The target is AHH domain-containing protein from Acinetobacter, and the sequence shown may be only one domain of it.

Target sequence: MARKQKNSKELGKNVTGQCSWSGKQAHHLIPETSENNQLLKDIDFKMNSASNGIMLPETPNAYISEHIGGHAIYTKAVERELNHIGKKYVNEGDRKRAVQDLQRNLDSALRHKKLSLYKTKCGKPTGLKDGDWDRYIKSSRRY

Starting binder, a 91-residue minibinder: QFHPGKIDESKIEELLSKEELSDEELREILLELARDPGNKEVIKKVYDLLSEDERHRMYTVDMEIDMEYPELDDFADKVMNVFMDYEDANA

Computed backbone of the complex, before any changes:
């Protein structure tokens, strides 16, 4: 918990250019649970880079730690796409571009509330179903 | 070994006769449709027979196929594009 809070503050500093902010919290687009993914190691991915961060409202609806299962749809879908990128592309430049494209598409979905990060929020379903993030990610590859 | 060809509709009908489908059964359906991704009529028919939950789960199944079978990536992707286009047309 303390390590994750420290990384969130570093991410927020990089995204905002400020040492503090109010009403928002920093979220990793490529989640920290993927930090040991071989693709990310191979491209020397910077987890706390500004390009991997998005500032989301600190409302009760944005709370994510009700249980890990509520966030797993998102994190598992991202991990599947990282593995797919690693198999599809050999060239480091192509791999980096594919990861950057993924980050932009995840940012867009979250910023415009196209999909929920959580299966449940405040004890209520959000409507997020298995496969919804996989569908969005696959659809965004078409463009 | 996967080979493009004619979709075995009897195999798909047998799988779809079950009340609920497992992820493995959804995988079998997708691999069968991937034999002829240009057969939009059959693909849409199968889509309509899947439950809402099964339709959503199919996107995860497809992503797992993409990772496991690179030679099928294009074929399975075309089937899922038919699903997505059909969904968007009916939204």
């Amino acid at each position: 918990m303390a390590r994750k809070q420290k990384n969130s503050k570093e991410l927020g500093k990089n995204v905002t250019g400020q040492c503090s902010w109010s009403g928002k919290q920093a979220h990793h687009l490529i989640p920290e649970t993927s930090e040991n993914n071989q693709l990310l190691k191979d491209i020397d991915f910077k987890m706390n880079s500004a390009s991997n961060g998005i500032m989301l409202p600190e409302t009760p609806n944005a709370y994510i730690s009700e249980h890990i299962g509520g966030h797993a749809i998102y994190t598992k879908a991202v991990e599947r796409e990282l593995n797919h990128i690693g198999k599809k592309y050999v060239n480091e430049g192509d791999r980096k571009r594919a990861v950057q494209d993924l980050q932009r598409n995840l940012d867009s979905a979250l910023r415009h509330k196209k999909l929920s990060l959580y299966k449940t929020k405040c004890g209520k379903p959000t409507g997020l179903k298995d496969g919804d993030w996989d569908r969005y990610i696959k659809s965004s590859r078409r463009y | 070994q996967f080979h493009p060809g004619k979709i075995d509709e009897s195999k798909i009908e047998e799988l779809l006769s079950k009340e609920e489908l497992s992820d493995e059964e959804l995988r079998e359906i997708l691999l069968e449709l991937a034999r002829d991704p240009g057969n939009k009529e059959v693909i849409k028919k199968v889509y309509d027979l899947l439950s809402e939950d099964e339709r959503h789960r199919m996107y995860t199944v497809d992503m797992e196929i993409d990772m496991e079978y690179p030679e099928l990536d294009d074929f399975a992707d075309k089937v899922m594009n038919v699903f997505m286009d059909y969904e968007d047309a009916n939204a």

Every structure and every outcome here is computed, an in silico estimate of binding taken from how a model rates the interface, and nothing has been measured.

The first design makes the swap D73E on helix 5 of the binder, and it outperforms the starting design in silico. D73 sits close to the target's H84 but makes little contact with it. E73 keeps the negative charge on a longer side chain, which now hydrogen-bonds to H84 and rests against it. The extra reach probably accounts for the gain. E73 is carried forward, and this design becomes the incumbent.

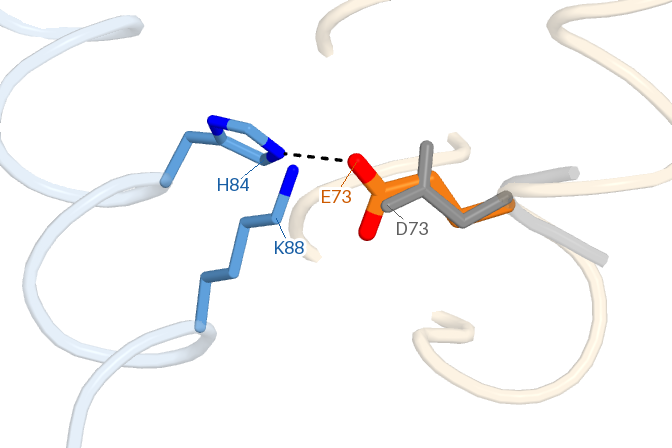
Close-up of D73E, with the old side chain in gray, the new one in orange and the target's H84 and K88 in blue. Dashes in these pictures mark polar contacts in a single prediction; the text counts only contacts that most of the models share.

Next comes M67L, on the binder's helix 4, and predicted binding is much stronger. M67 lies against the target's R80, N83 and H84, while its backbone hydrogen-bonds to K87. L67 keeps all of these contacts, so one greasy side chain replaces another in the same place. Nearby, the binder's D66 even loses its salt bridge with the target's R141. The listed contacts therefore don't explain so large a gain. L67 stays, in a new incumbent.

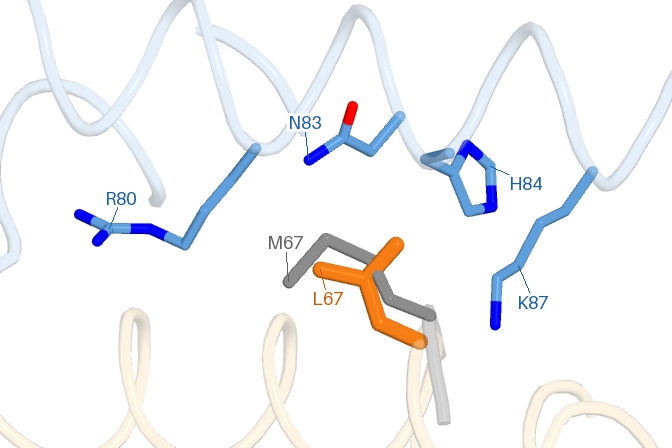
Close-up of M67L, showing the target's R80, N83, H84 and K87.

T60H, also on helix 4, is predicted to be severely damaging. In the incumbent, the binder's T60 hydrogen-bonds to the target's D134. With H60 the model no longer settles on a trustworthy placement, so there are no new contacts to read. Histidine is much larger than threonine, and the likeliest reason is that this spot lacks room for it. The incumbent keeps T60.

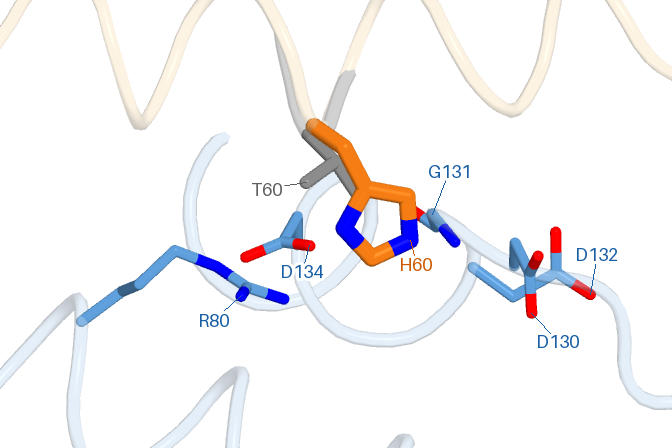
Close-up of T60H, with the variant laid onto the earlier design's pose and the target's R80, D130, G131, D132 and D134 drawn.

The swap D77E, on helix 5, underperforms the incumbent in silico. D77 forms a salt bridge with the target's K138; E77 only lies against that lysine. Other binder residues shift as well: Y59 leaves D134, M84 leaves S139, and M63 trades R80 for R141, while D66 gains H84 and a salt bridge with R141. The charge is the same, so the extra length is the likelier cause, perhaps by disturbing these neighbours. D77 remains.

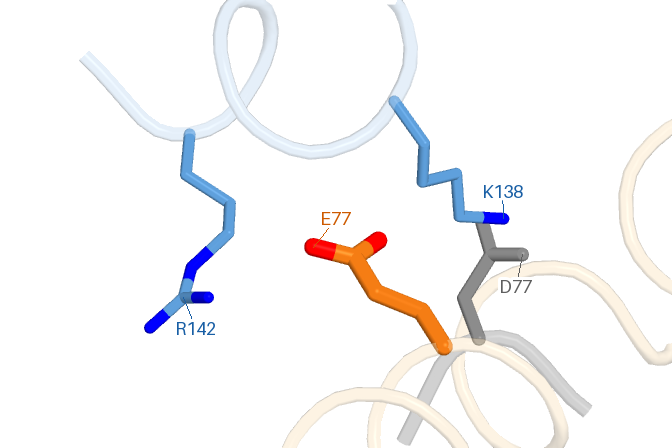
Close-up of D77E, showing the target's K138 and R142.

With N81Y, on helix 5, the modelled interface deteriorates sharply. N81 rests against the target's R142. Once tyrosine takes its place, the model can't position the binder with any confidence. A large aromatic ring in place of a small polar side chain is probably too bulky here. N81 is kept.

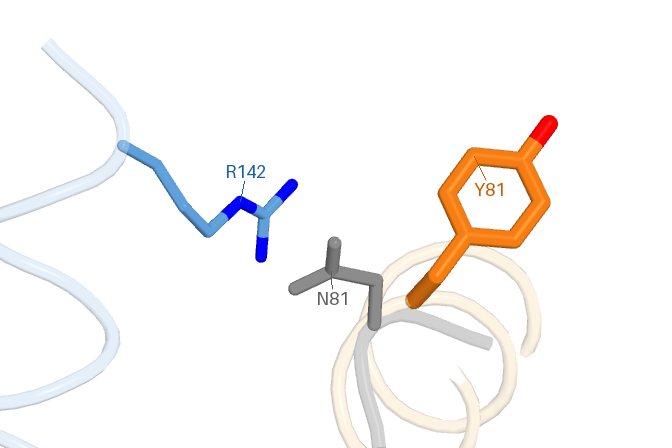
Close-up of N81Y, with the variant laid onto the earlier design's pose and the target's R142 drawn.

D88E, near the end of helix 5, is predicted to be tolerated, with binding about the same as the incumbent's. D88 forms a salt bridge with the target's R135, whereas E88 hardly meets that arginine. Losing the contact costs nothing visible, perhaps because the binder's E87 also pairs with R135. With no improvement to carry forward, D88 stays.

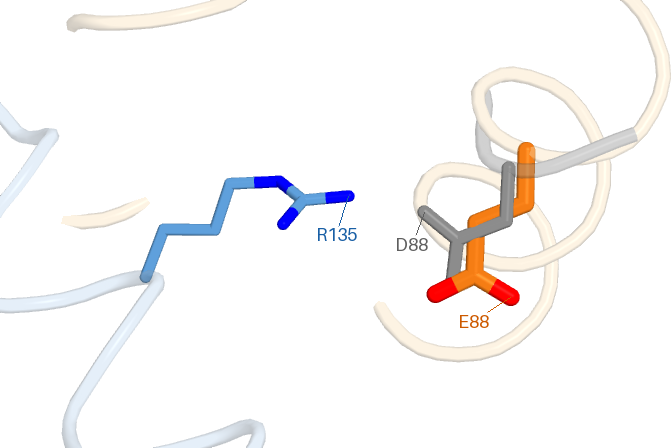
Close-up of D88E, showing the target's R135.

One position earlier on helix 5, E87K is expected to reduce affinity greatly. E87 forms a salt bridge with the target's R135. Lysine reverses the charge, and the model finds no reliable placement for the variant. Two positive side chains facing each other should repel, which is the probable reason for the drop. The incumbent holds on to E87.

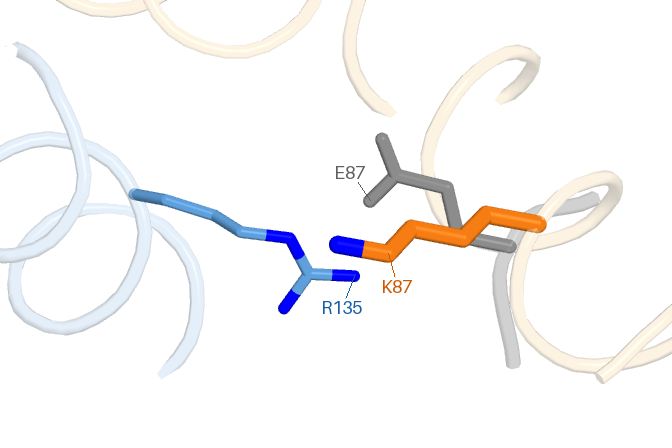
Close-up of E87K, with the variant laid onto the earlier design's pose and the target's R135 drawn.

D62S, on helix 4, is predicted to be advantageous. D62 has a salt bridge with the target's K138, and S62 gives it up, keeping only a slight contact. The binder's M63 moves off R80 and settles against I137, K138 and R141. The aspartate may be dispensable because the binder's D66 and D77 still pair with K138, though that doesn't fully explain why the design improves. S62 goes into the new incumbent.

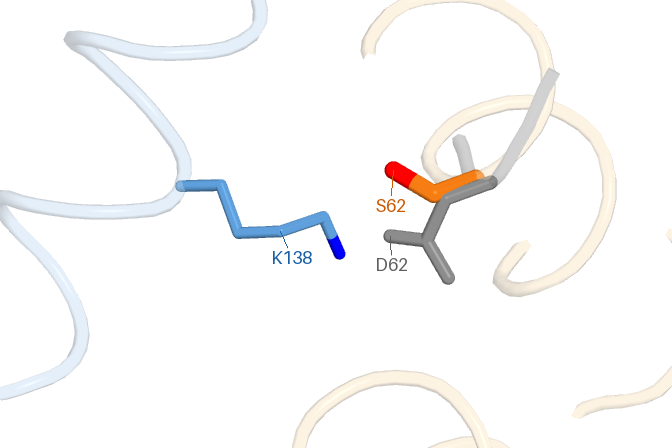
Close-up of D62S, showing the target's K138.

D66W, on helix 4, makes predicted binding far weaker. D66 forms salt bridges with two target residues, K138 and R141. W66 lies against H84 and K87 instead, and both salt bridges disappear. Elsewhere on the binder, M63 loses I137, and E73 loses its packing against H84 and its salt bridge with K88. Trading a negative charge for a large, neutral aromatic beside basic residues is the likely problem. D66 stays.

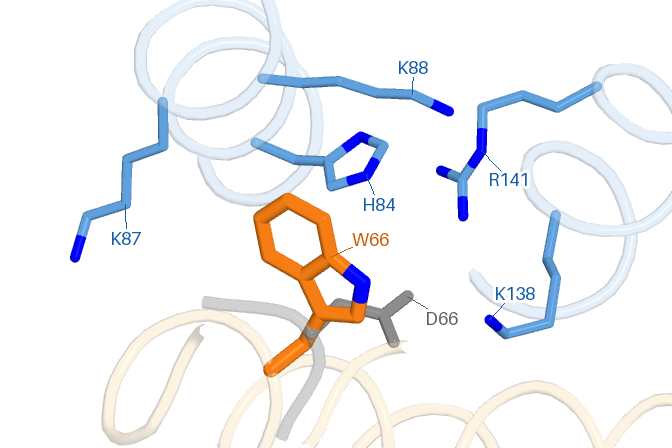
Close-up of D66W, showing the target's H84, K87, K88, K138 and R141.

With H56S, at the start of the binder's contact stretch on helix 4, the modelled interface improves. H56 rests against the target's K129 and hydrogen-bonds to D132. S56 keeps both contacts and adds hydrogen bonds to the backbone of G131 and D132. The binder's S62 now hydrogen-bonds to K138, and M84 reaches R142. In exchange, Y59 loses G131, M63 loses I137 and E73 loses its salt bridge with K88. A small polar side chain seems to suit this loop, where it can bond to exposed backbone. S56 is carried forward in a new incumbent.

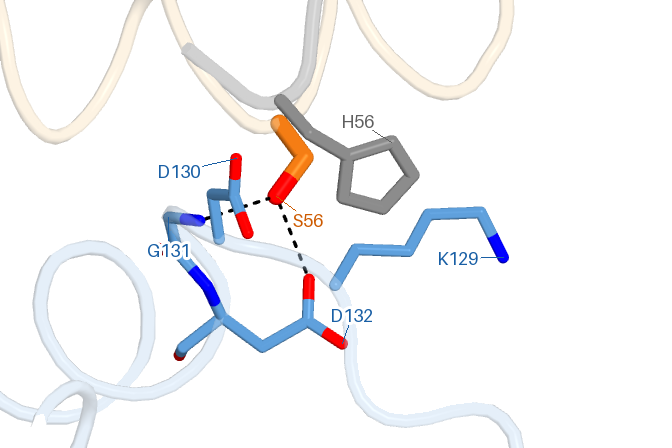
Close-up of H56S, showing the target's K129, D130, G131 and D132.

D53E, also on helix 4, leaves predicted binding essentially unchanged. D53 sits near the target's D130, an unfavorable pairing of two negative charges. E53 is just as negative and just as close, so the swap doesn't relieve the repulsion, which fits the flat result. The incumbent retains D53.

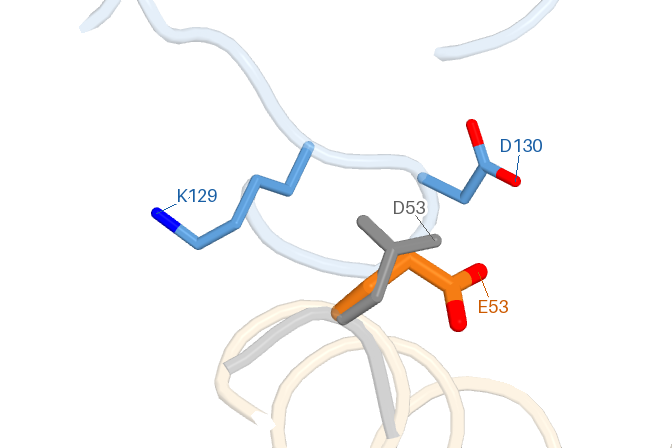
Close-up of D53E, showing the target's K129 and D130.

For E64Q, on helix 4, the model sees no real difference from the incumbent. E64 has only a marginal contact with the target's R80, and Q64 has the same. Removing a charge that does so little would be expected to matter little. E64 is kept.

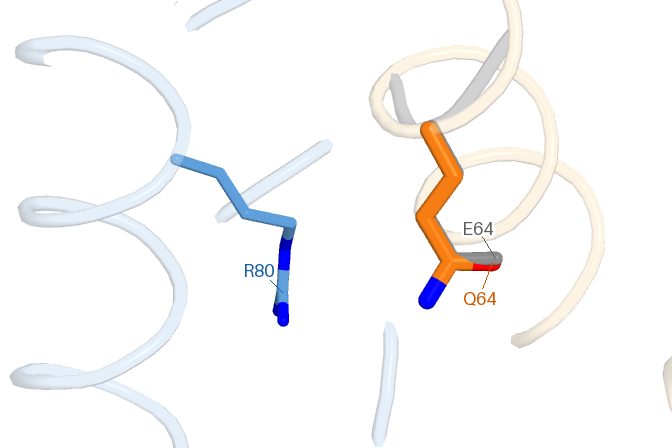
Close-up of E64Q, showing the target's R80.

M63S, on helix 4, performs on a par with the incumbent in silico. M63 lies against the target's D134, K138 and R141. S63 gives up that packing and hydrogen-bonds to D134. The new polar contact may offset the lost greasy one, since the surroundings are largely charged. M63 stays in place.

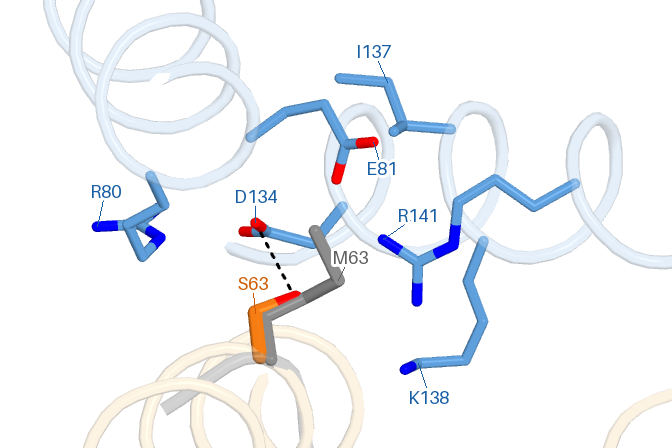
Close-up of M63S, showing the target's R80, E81, D134, I137, K138 and R141.

D77M returns to position 77 on helix 5, and it is predicted to be neutral. The salt bridge between the binder's D77 and the target's K138 is lost, but M77 lies against both K138 and R142. The binder's T60 also comes to rest against D134, and S62 against K138. Packing along the target's long basic side chains may make up for the missing charge. The incumbent still carries D77.

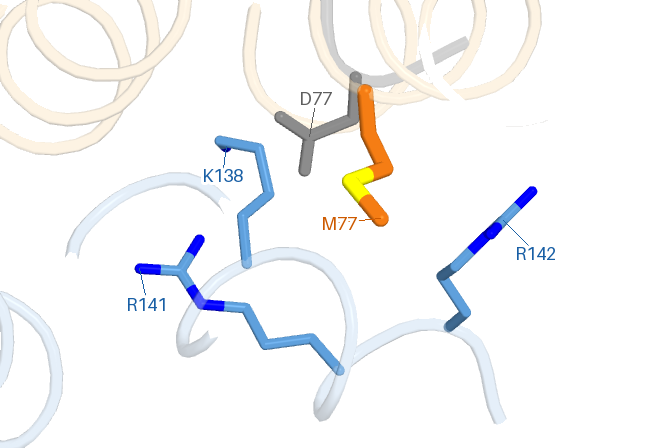
Close-up of D77M, showing the target's K138, R141 and R142.

N81Q, on helix 5, neither enhances nor reduces expected affinity to any clear degree. N81 touches the target's R142, while Q81 makes no lasting contact with the target. The binder's M84 and D85 also let go of R142, though Y59 gains a hydrogen bond to R135. Glutamine is still polar and uncharged, and the model accepts it despite the lost contacts. N81 remains.

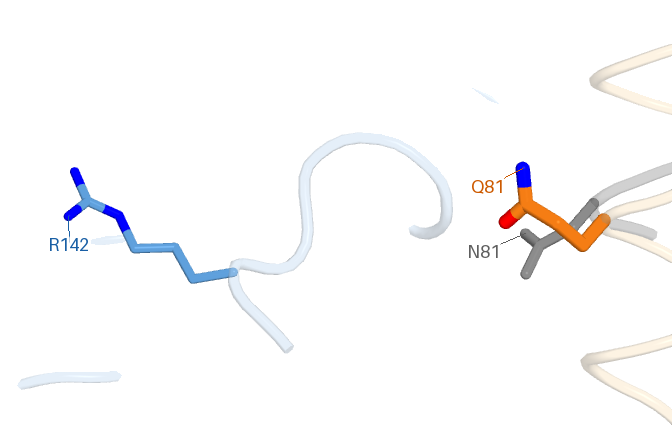
Close-up of N81Q, showing the target's R142.

D77N, on helix 5, again gives predicted binding level with the incumbent's. Asparagine has nearly the same size as aspartate but no charge, and N77 replaces the salt bridge to the target's K138 with a hydrogen bond. The charge itself therefore seems to add little here. D77 is retained.

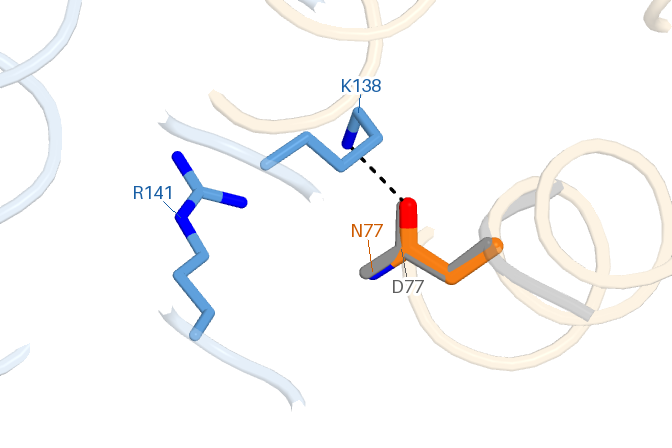
Close-up of D77N, showing the target's K138 and R141.

The overall best is the H56S design, which carries D73E, M67L, D62S and H56S together. It is predicted to outperform the starting design by a wide margin.

Final binder: QFHPGKIDESKIEELLSKEELSDEELREILLELARDPGNKEVIKKVYDLLSEDERSRMYTVSMEIDLEYPELEDFADKVMNVFMDYEDANA

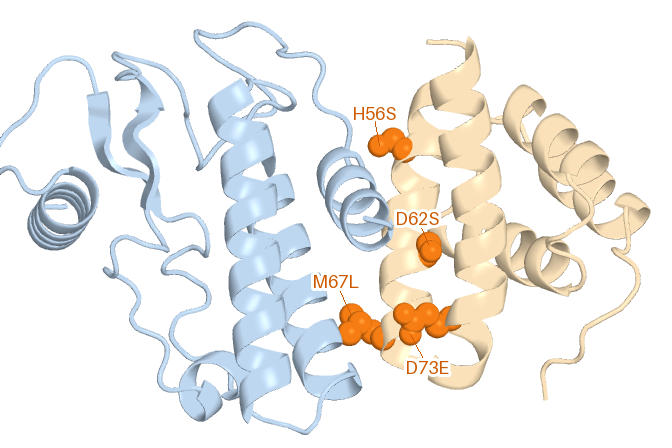
The whole final complex, with the target in pale blue, the binder in pale orange and the side chains that differ from the start as orange spheres.

The target presents a strongly basic helical face beside a short loop, and the predictions favor a binder that answers each part differently. Acids matter most at two positions: D66, facing K138 and R141, and E87, facing R135. Avoid a bulky aromatic at the first and a positive charge at the second. More acid isn't always better, because S62 is favored over aspartate, and D88 can lose its salt bridge without a predicted cost.

Position 67 wants a greasy side chain against R80, N83 and H84, with leucine preferred over methionine for reasons the contacts don't show. At position 73, glutamate reaches H84 better than aspartate does. Near the loop, position 56 favors a small polar residue that can bond to the backbone of G131 and D132.

Keep side chains modest at positions 60 and 81: histidine at the first and tyrosine at the second are both predicted to be very damaging, while glutamine is tolerated at 81. Position 77 accepts aspartate, asparagine or methionine, but not glutamate, so neither charge nor length alone settles it. Positions 53, 63 and 64 look permissive to the single swap tried at each. Most of these lessons rest on one or two variants, so they are leads to test rather than rules.